# Side-chain substitutions in a minibinder against a HigA2-like protein

The target was a HigA2-like helix-turn-helix domain-containing protein from Cyanophyceae.

Target sequence: MIPVQDLQSLQGISELAIAEARSLQIRTDLMLGLQRYIQQQGWTPEQAAMRLKQPLPRIQNLMNGEISRFSVEQLIQLLASVGLHVHVSITDA

Starting binder sequence: MSEAEYREMLRLGAALLFRELDKELREAGGAEREAVLDLRRAVTVDTRDAMAGRLPYRIVVSNN

The two are predicted to dock like this:
Amino acid sequence: MIPVQDLQSLQGISELAIAEARSLQIRTDLMLGLQRYIQQQGWTPEQAAMRLKQPLPRIQNLMNGEISRFSVEQLIQLLASVGLHVHVSITDA
Amino acid sequence: MSEAEYREMLRLGAALLFRELDKELREAGGAEREAVLDLRRAVTVDTRDAMAGRLPYRIVVSNN
């Protein structure tokens, strides 16, 4: 399922590092998706805190991109709290 | 989401990851440093492949 060019580009990198990189990119995708939604709603940070039921400092960390402060599970729960869905598409090669 | 918006999201995500990994690299030594370097290389390659549409998956957030 991985394109041949992608496999050649990853030669010399451990399988563990490849898996970890993909996991980290999923976390950033989720965080940025939530940031984008908040921006599209035109919410102030205070309004986002109310809608997501989170303390204002946590929303500030979210909007500042503090990726290390959020887990994938926490981001999924935050997305669900405002009715957002995470879609995973798997592509045939 | 348009492809341009998707690619911009990927670029922003990579920038966040590189910022975090560079902090870890400054603190790591020995085998841990080599693991962080491998991870940084993997993020670089995955980002380039995602930009080119070559990854076998895509994650999209929507309010469908």

All structures and outcomes described here were computed, and none was confirmed by experiment.

Trial 1. The starting binder served as the template for E20P+D49E. In its first helix, E20 rested against target I67, and in its second, D49 lay near the like-charged target D6. The pair gave a predicted loss and was dropped. Neither new residue could be placed reliably. Proline lacks the backbone NH that a helix uses for hydrogen bonding, which makes E20P the likelier cause.

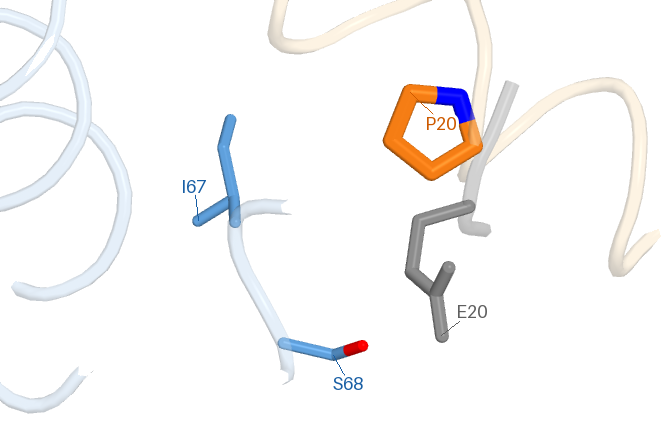
Binder E20P with target I67 and S68, showing the old side chain in gray, the new one in orange and target residues in blue. Throughout, dashed lines are the polar contacts of just the one model drawn; a bond that most other predictions lack is treated as absent in the text.

Trial 2. L17V+D49E changed first-helix L17, which touched target L24, Q25 and T28, and again lengthened the acid near target D6. This design came out far ahead in the prediction and became the template. V17 met target L24 and I67, E49 had no lasting partner, and binder L16 now reached target I67. A smaller side chain may have let the helix settle differently, or repulsion from target D6 may have eased.

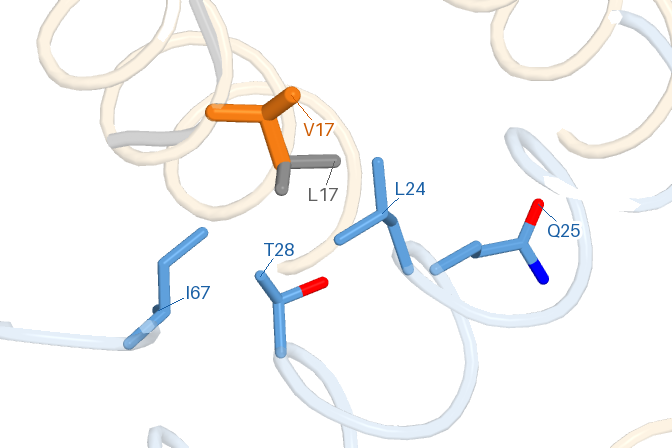
Binder L17V among target L24, Q25, T28 and I67.

Trial 3. Y6I+M9Q altered the first helix, where Y6 had no regular contact and M9 lay against target L32. A large predicted loss followed, and the template stayed. I6 remained unengaged, while Q9 hydrogen-bonded to target D29 and R36. Such bonds must compete with water and may have been a poor exchange for nonpolar packing, although removing Y6 could also have affected the binder's fold.

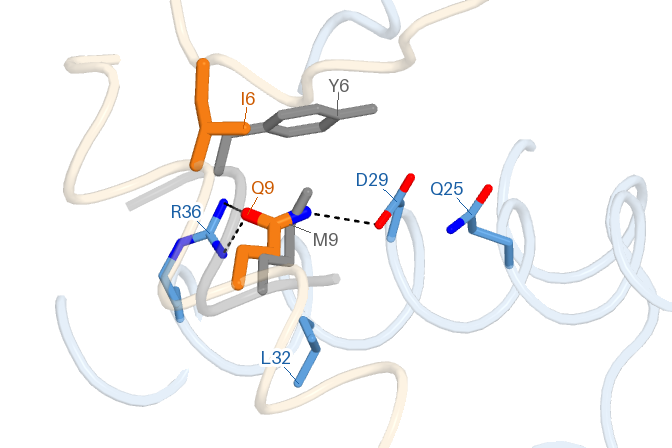
Binder M9Q+Y6I with target Q25, D29, L32 and R36.

Trial 4. E24R+D46L replaced first-helix E24, which had no steady partner, and second-helix D46, which formed a salt bridge with target R22. The result was a predicted gain, and both substitutions were carried forward. R24 paired with target E20, while L46 nestled against target A21 and R22, with a backbone hydrogen bond to target Q25. Either the new charge pair or the nonpolar contact could have helped, since an arginine offers a hydrocarbon stem as well as a charged tip.

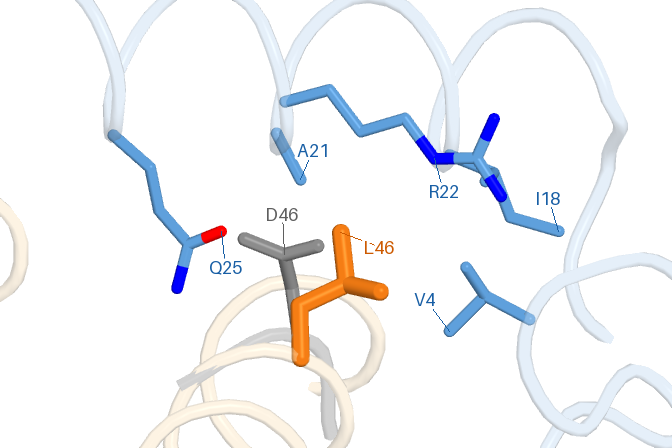
Binder D46L with target V4, I18, A21, R22 and Q25.

Trial 5. In G13R+L16Y+L55E, first-helix G13 had only grazed target T28 and L32, L16 had touched target L32, G65 and I67, and loop residue L55 had brushed target Q25 and T91. The variant came out ahead in the prediction and took over as the template. R13 stretched along target Q25 and T28 to form a salt bridge with target D29. Y16 covered target T28, L32, N64 and G65, and E55 made a backbone hydrogen bond to target T91. Filling the space beside glycine with a complementary charge plausibly helped, but this trial did not separate the substitutions.

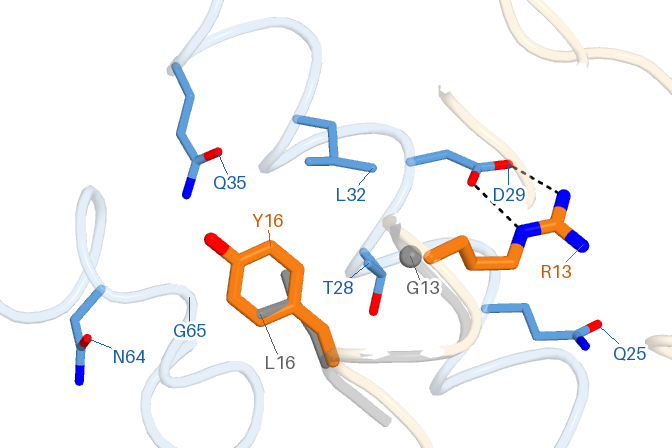
Binder L16Y+G13R with target Q25, T28, D29, L32, Q35, N64 and G65.

Trial 6. Y57F+R58P fell in the binder's strand, where Y57 touched target I26 and the R58 backbone paired with that of target S89. It came out behind in the prediction and was discarded. F57 shifted to target T91, P58 held no contact, and binder P56 lost its backbone bond to target T91. Proline cannot donate a backbone hydrogen bond, so it probably loosened the strand pairing.

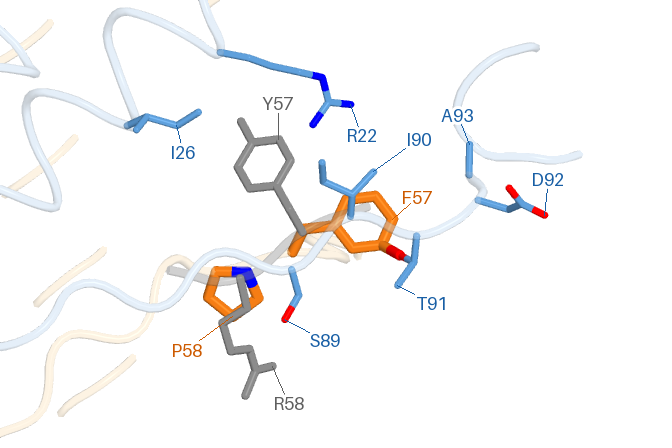
Binder Y57F+R58P with target R22, I26 and S89 through A93.

Trial 7. Y16L+E49N removed the ring lying over target T28, L32, N64 and G65 and neutralized the unengaged E49. The prediction was essentially unchanged, so the template was retained. L16 kept those partners apart from target N64, and N49 found none. Leucine seemed sufficient here, which pointed toward G13R or L55E as the source of the gain in trial 5.

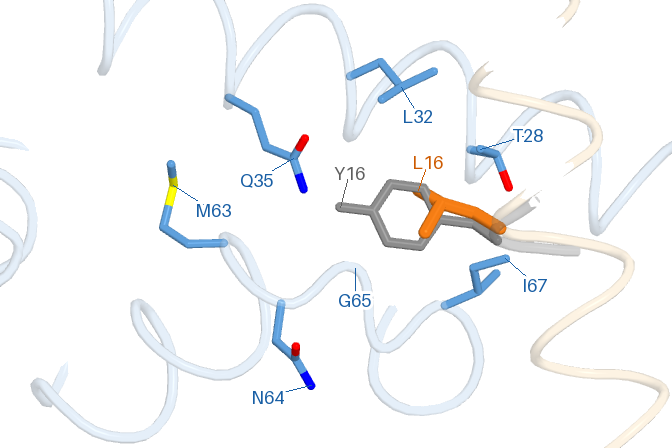
Binder Y16L with target T28, L32, Q35, M63, N64, G65 and I67.

Trial 8. A15P+Y16L combined the same exchange beside target T28 and L32 with a proline at A15, a first-helix position without a target partner. The design came out level in the prediction and was not adopted. P15 stayed off the target, L16 held target T28 and L32, and binder V17 gained target Q25 and T28. Proline usually strains a helix, and the contacts did not explain why it was tolerated.

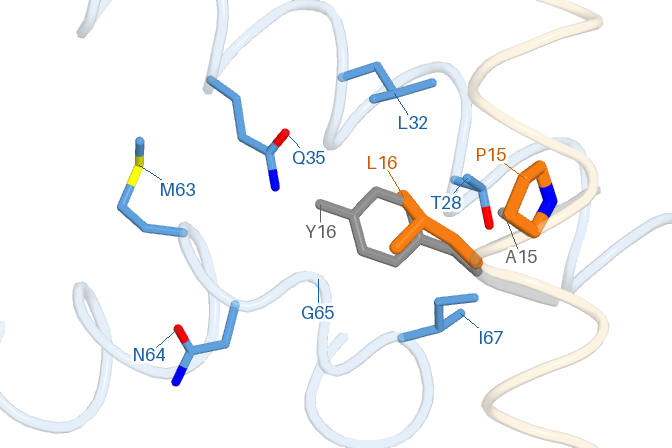
Binder Y16L+A15P with target T28, L32, Q35, M63, N64, G65 and I67.

Trial 9. Y16L+K23R+Y57F changed Y16 by target T28 and L32, first-helix K23 in its salt bridge with target E66, and Y57 by target I26. There was no clear predicted gain or loss, and the template stood. L16 kept most of its partners, R23 merely skimmed target S68, and F57 stayed on target I26. The Y57 hydroxyl therefore looked dispensable, strengthening the case against R58P in trial 6.

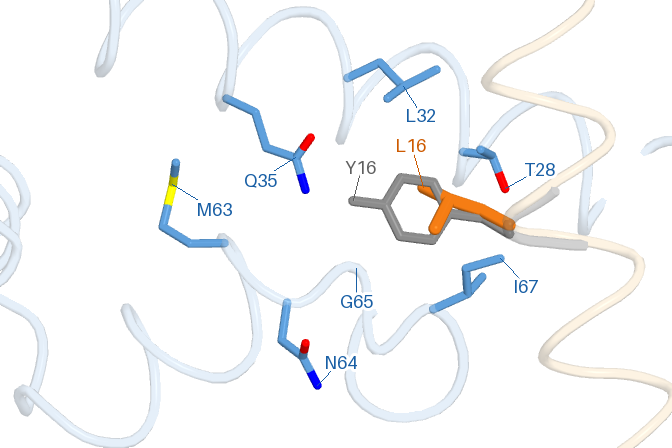
Binder Y16L beside target T28, L32, Q35, M63, N64, G65 and I67.

Trial 10. E20D+Y57Q+N64R involved binder E20, against target I67 and near target E66, Y57 on target I26, and the binder's terminal N64, hydrogen-bonded to target H85. The prediction showed a loss, leaving the template in place. D20 still touched target I67, but Q57 made only glancing contact around target I26, as did R64 at target H85. Losing either the aromatic packing or the terminal hydrogen bond could account for the result.

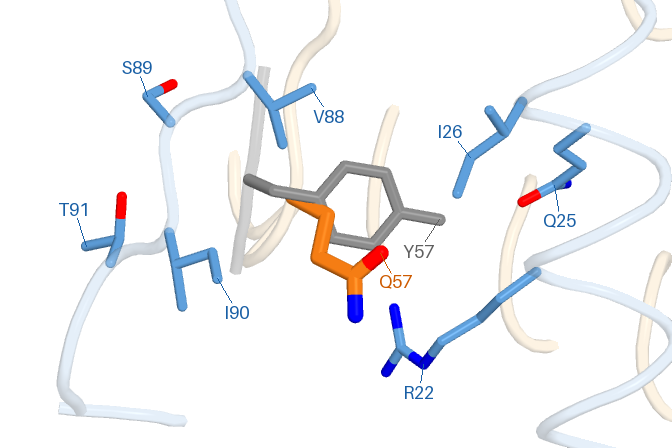
Binder Y57Q with target R22, Q25, I26 and V88 through T91.

Trial 11. L21F+I59R replaced first-helix L21, which scarcely reached target L24, and strand residue I59, which sat on target I26. The variant came out far behind in the prediction and was set aside. F21 made fuller contact with target L24, but R59 found no stable partner, and binder M9, Y16 and R19 each lost contacts. A long, charged side chain probably fitted poorly in the nonpolar site by target I26, though the bulkier F21 may also have displaced the helix.

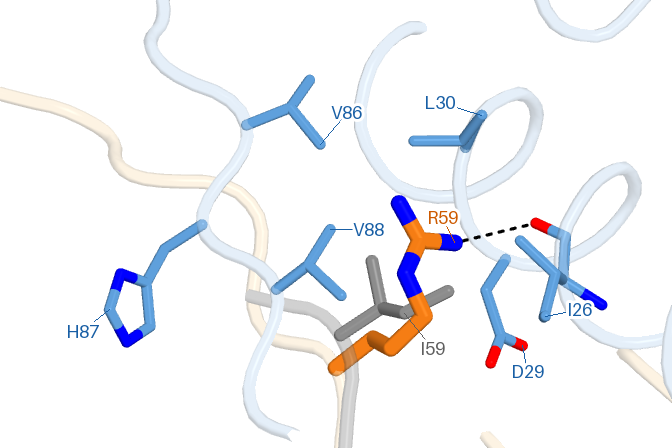
Binder I59R with target I26, D29, L30, V86, H87 and V88.

Trial 12. E5Q+N63W acted near the binder's ends, where E5 lightly touched target R36 and N63 leaned on target L84. The prediction hardly moved, and neither substitution was kept. Q5 had no regular partner, whereas W63 spread over target R36, Y37, Q40 and L84 and hydrogen-bonded to target Q40. The wider footprint brought no evident benefit, a reminder that added contacts need not raise predicted affinity.

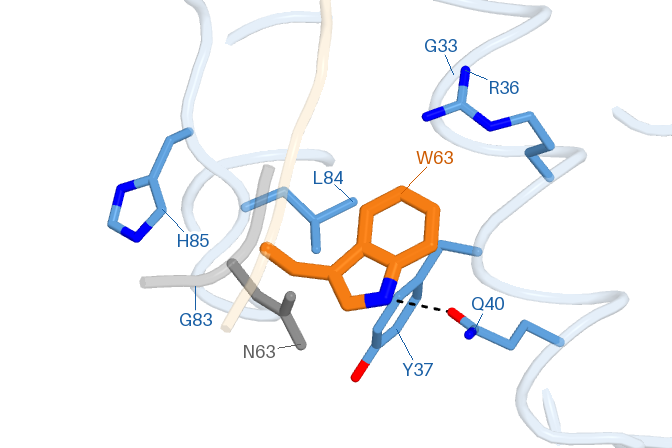
Binder N63W with target G33, R36, Y37, Q40, G83, L84 and H85.

Trial 13. Before T47Y+P56H+Y57E, second-helix T47 grazed target Q25, loop residue P56 shared a backbone bond with target T91, and Y57 lay on target I26. The combination produced a predicted loss and was dropped. Y47 remained marginal, H56 kept the backbone bond and reached target A93, and E57 turned to a salt bridge with target R22. As in trial 10, a polar residue at position 57 gave up packing against target I26, which may have outweighed the new interactions.

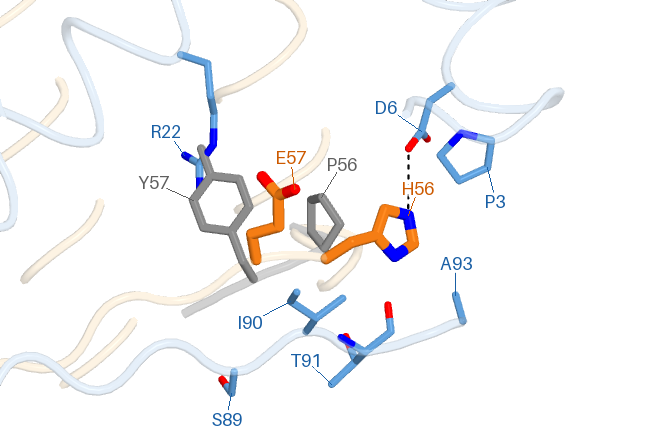
Binder P56H+Y57E with target P3, D6, R22, S89, I90, T91 and A93.

Trial 14. Y16L+A35K paired removal of the ring near target T28, L32, N64 and G65 with a change at second-helix A35, which had no steady contact. It tied with the template in the prediction and was not carried forward. L16 touched target T28, L32 and G65, while K35 stayed clear, presumably leaving its charge in water.

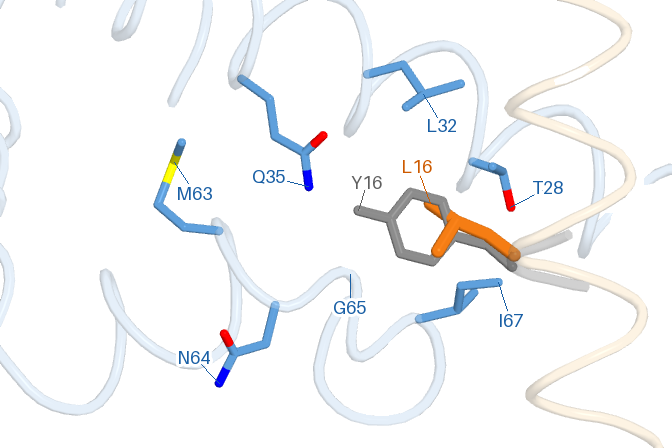
Binder Y16L alongside target T28, L32, Q35, M63, N64, G65 and I67.

Trial 15. R19A+D38E shortened first-helix R19, which bonded to the backbone of target N64 and G65 and paired with target E66, and lengthened second-helix D38, which brushed target I13 and A17. The predicted outcome was about even, so the template remained. A19 lost the arginine's contacts, while E38 settled against target I13 and A17 and hydrogen-bonded to target S14. The effects may have cancelled, or both may have been small.

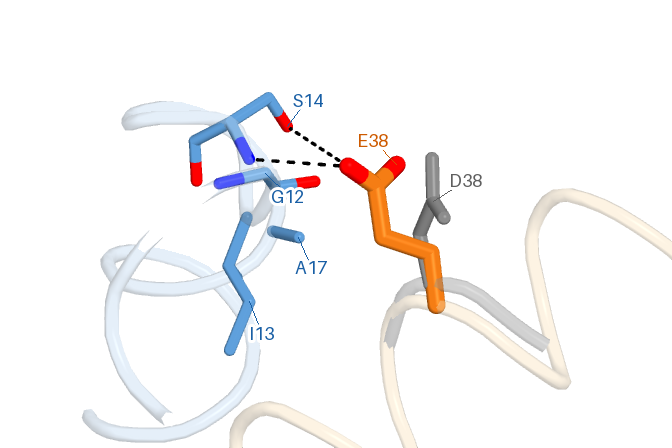
Binder D38E with target G12, I13, S14 and A17.

Trial 16. M9E+L39F+A42T altered M9, against target D29 and L32, and two second-helix residues: L39 on target E20, A21 and L24, and A42 on target I18. This design came out behind in the prediction and was not kept. E9 traded its packing for a salt bridge with target R36, F39 retained the same partners, and T42 moved to target I13 and A17. As in trial 3, leaving target L32 may have been costly, although extra bulk on the second helix could also have contributed.

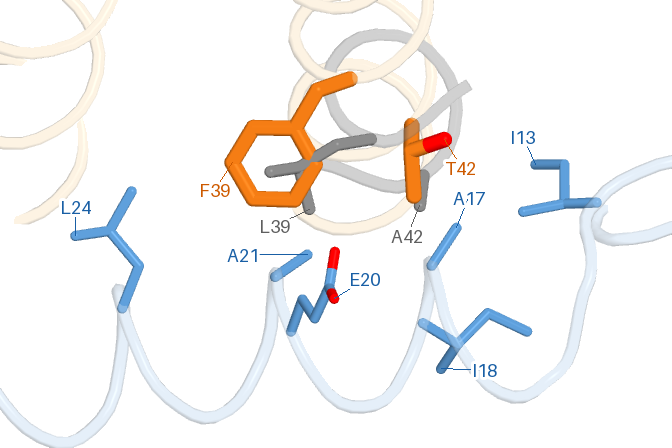
Binder L39F+A42T with target I13, A17, I18, E20, A21 and L24.

Trial 17. K23R+T47S made conservative changes to K23, paired with target E66, and T47, at the fringe of target Q25. No appreciable change was predicted, and the template held. R23 only brushed target S68, S47 stayed peripheral, and binder R19 also lost its salt bridge to target E66. Together with trial 9, this suggested that charge pairing with target E66 contributed little.

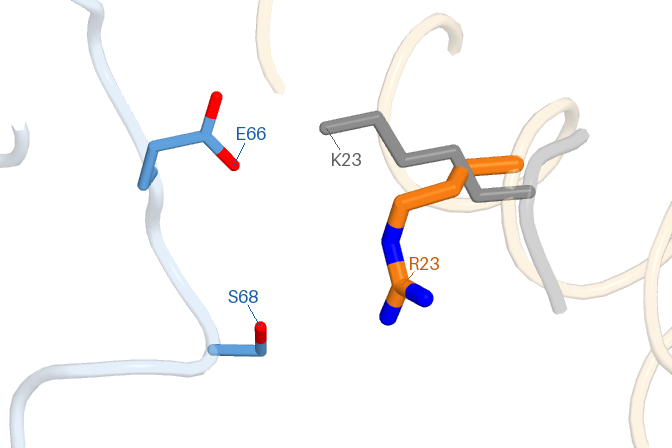
Binder K23R with target E66 and S68.

The best design overall was the template from trial 5, which carried G13R+L16Y+L17V+E24R+D46L+D49E+L55E. It came out far ahead of the starting binder in the prediction, and its interface was modelled with confidence.

Final binder sequence: MSEAEYREMLRLRAAYVFRELDKRLREAGGAEREAVLDLRRAVTVLTREAMAGREPYRIVVSNN

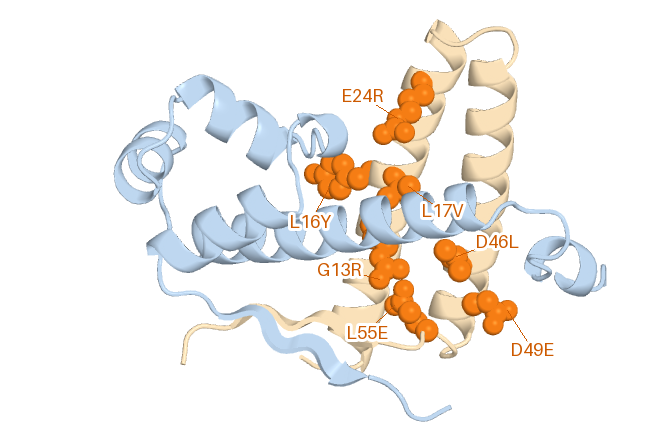
The whole final complex, with the target in pale blue, the binder in pale orange and side chains that differ from the start as orange spheres.

Against this target, the predictions favored two helices with largely nonpolar contact faces and a strand paired with the target's own. On the binder's first helix, they favored methionine at position 9 and tyrosine or leucine at 16, which joined L12 around target L32, along with valine at 17 against target L24. Arginines at 13 and 24 matched target D29 and E20. On the second helix, L39, A42, V43, V45 and L46 supplied nonpolar contacts, with glutamate or asparagine acceptable at 49. Each retained substitution arrived with others, so its individual share remained uncertain.

Along the binder's strand and adjoining loop, the predictions favored intact backbone pairing from positions 56, 58, 60 and 62 to target T91, S89, H87 and H85. An aromatic ring at 57 and isoleucine at 59 covered target I26, while V61 sat against target L79 and L84. The changes to avoid, judging from the combinations with predicted losses, were proline at binder position 20 or 58 and polar or charged residues at 9, 57 or 59. Overall, the predictions favored complementary charges added alongside the nonpolar packing over those introduced at its expense.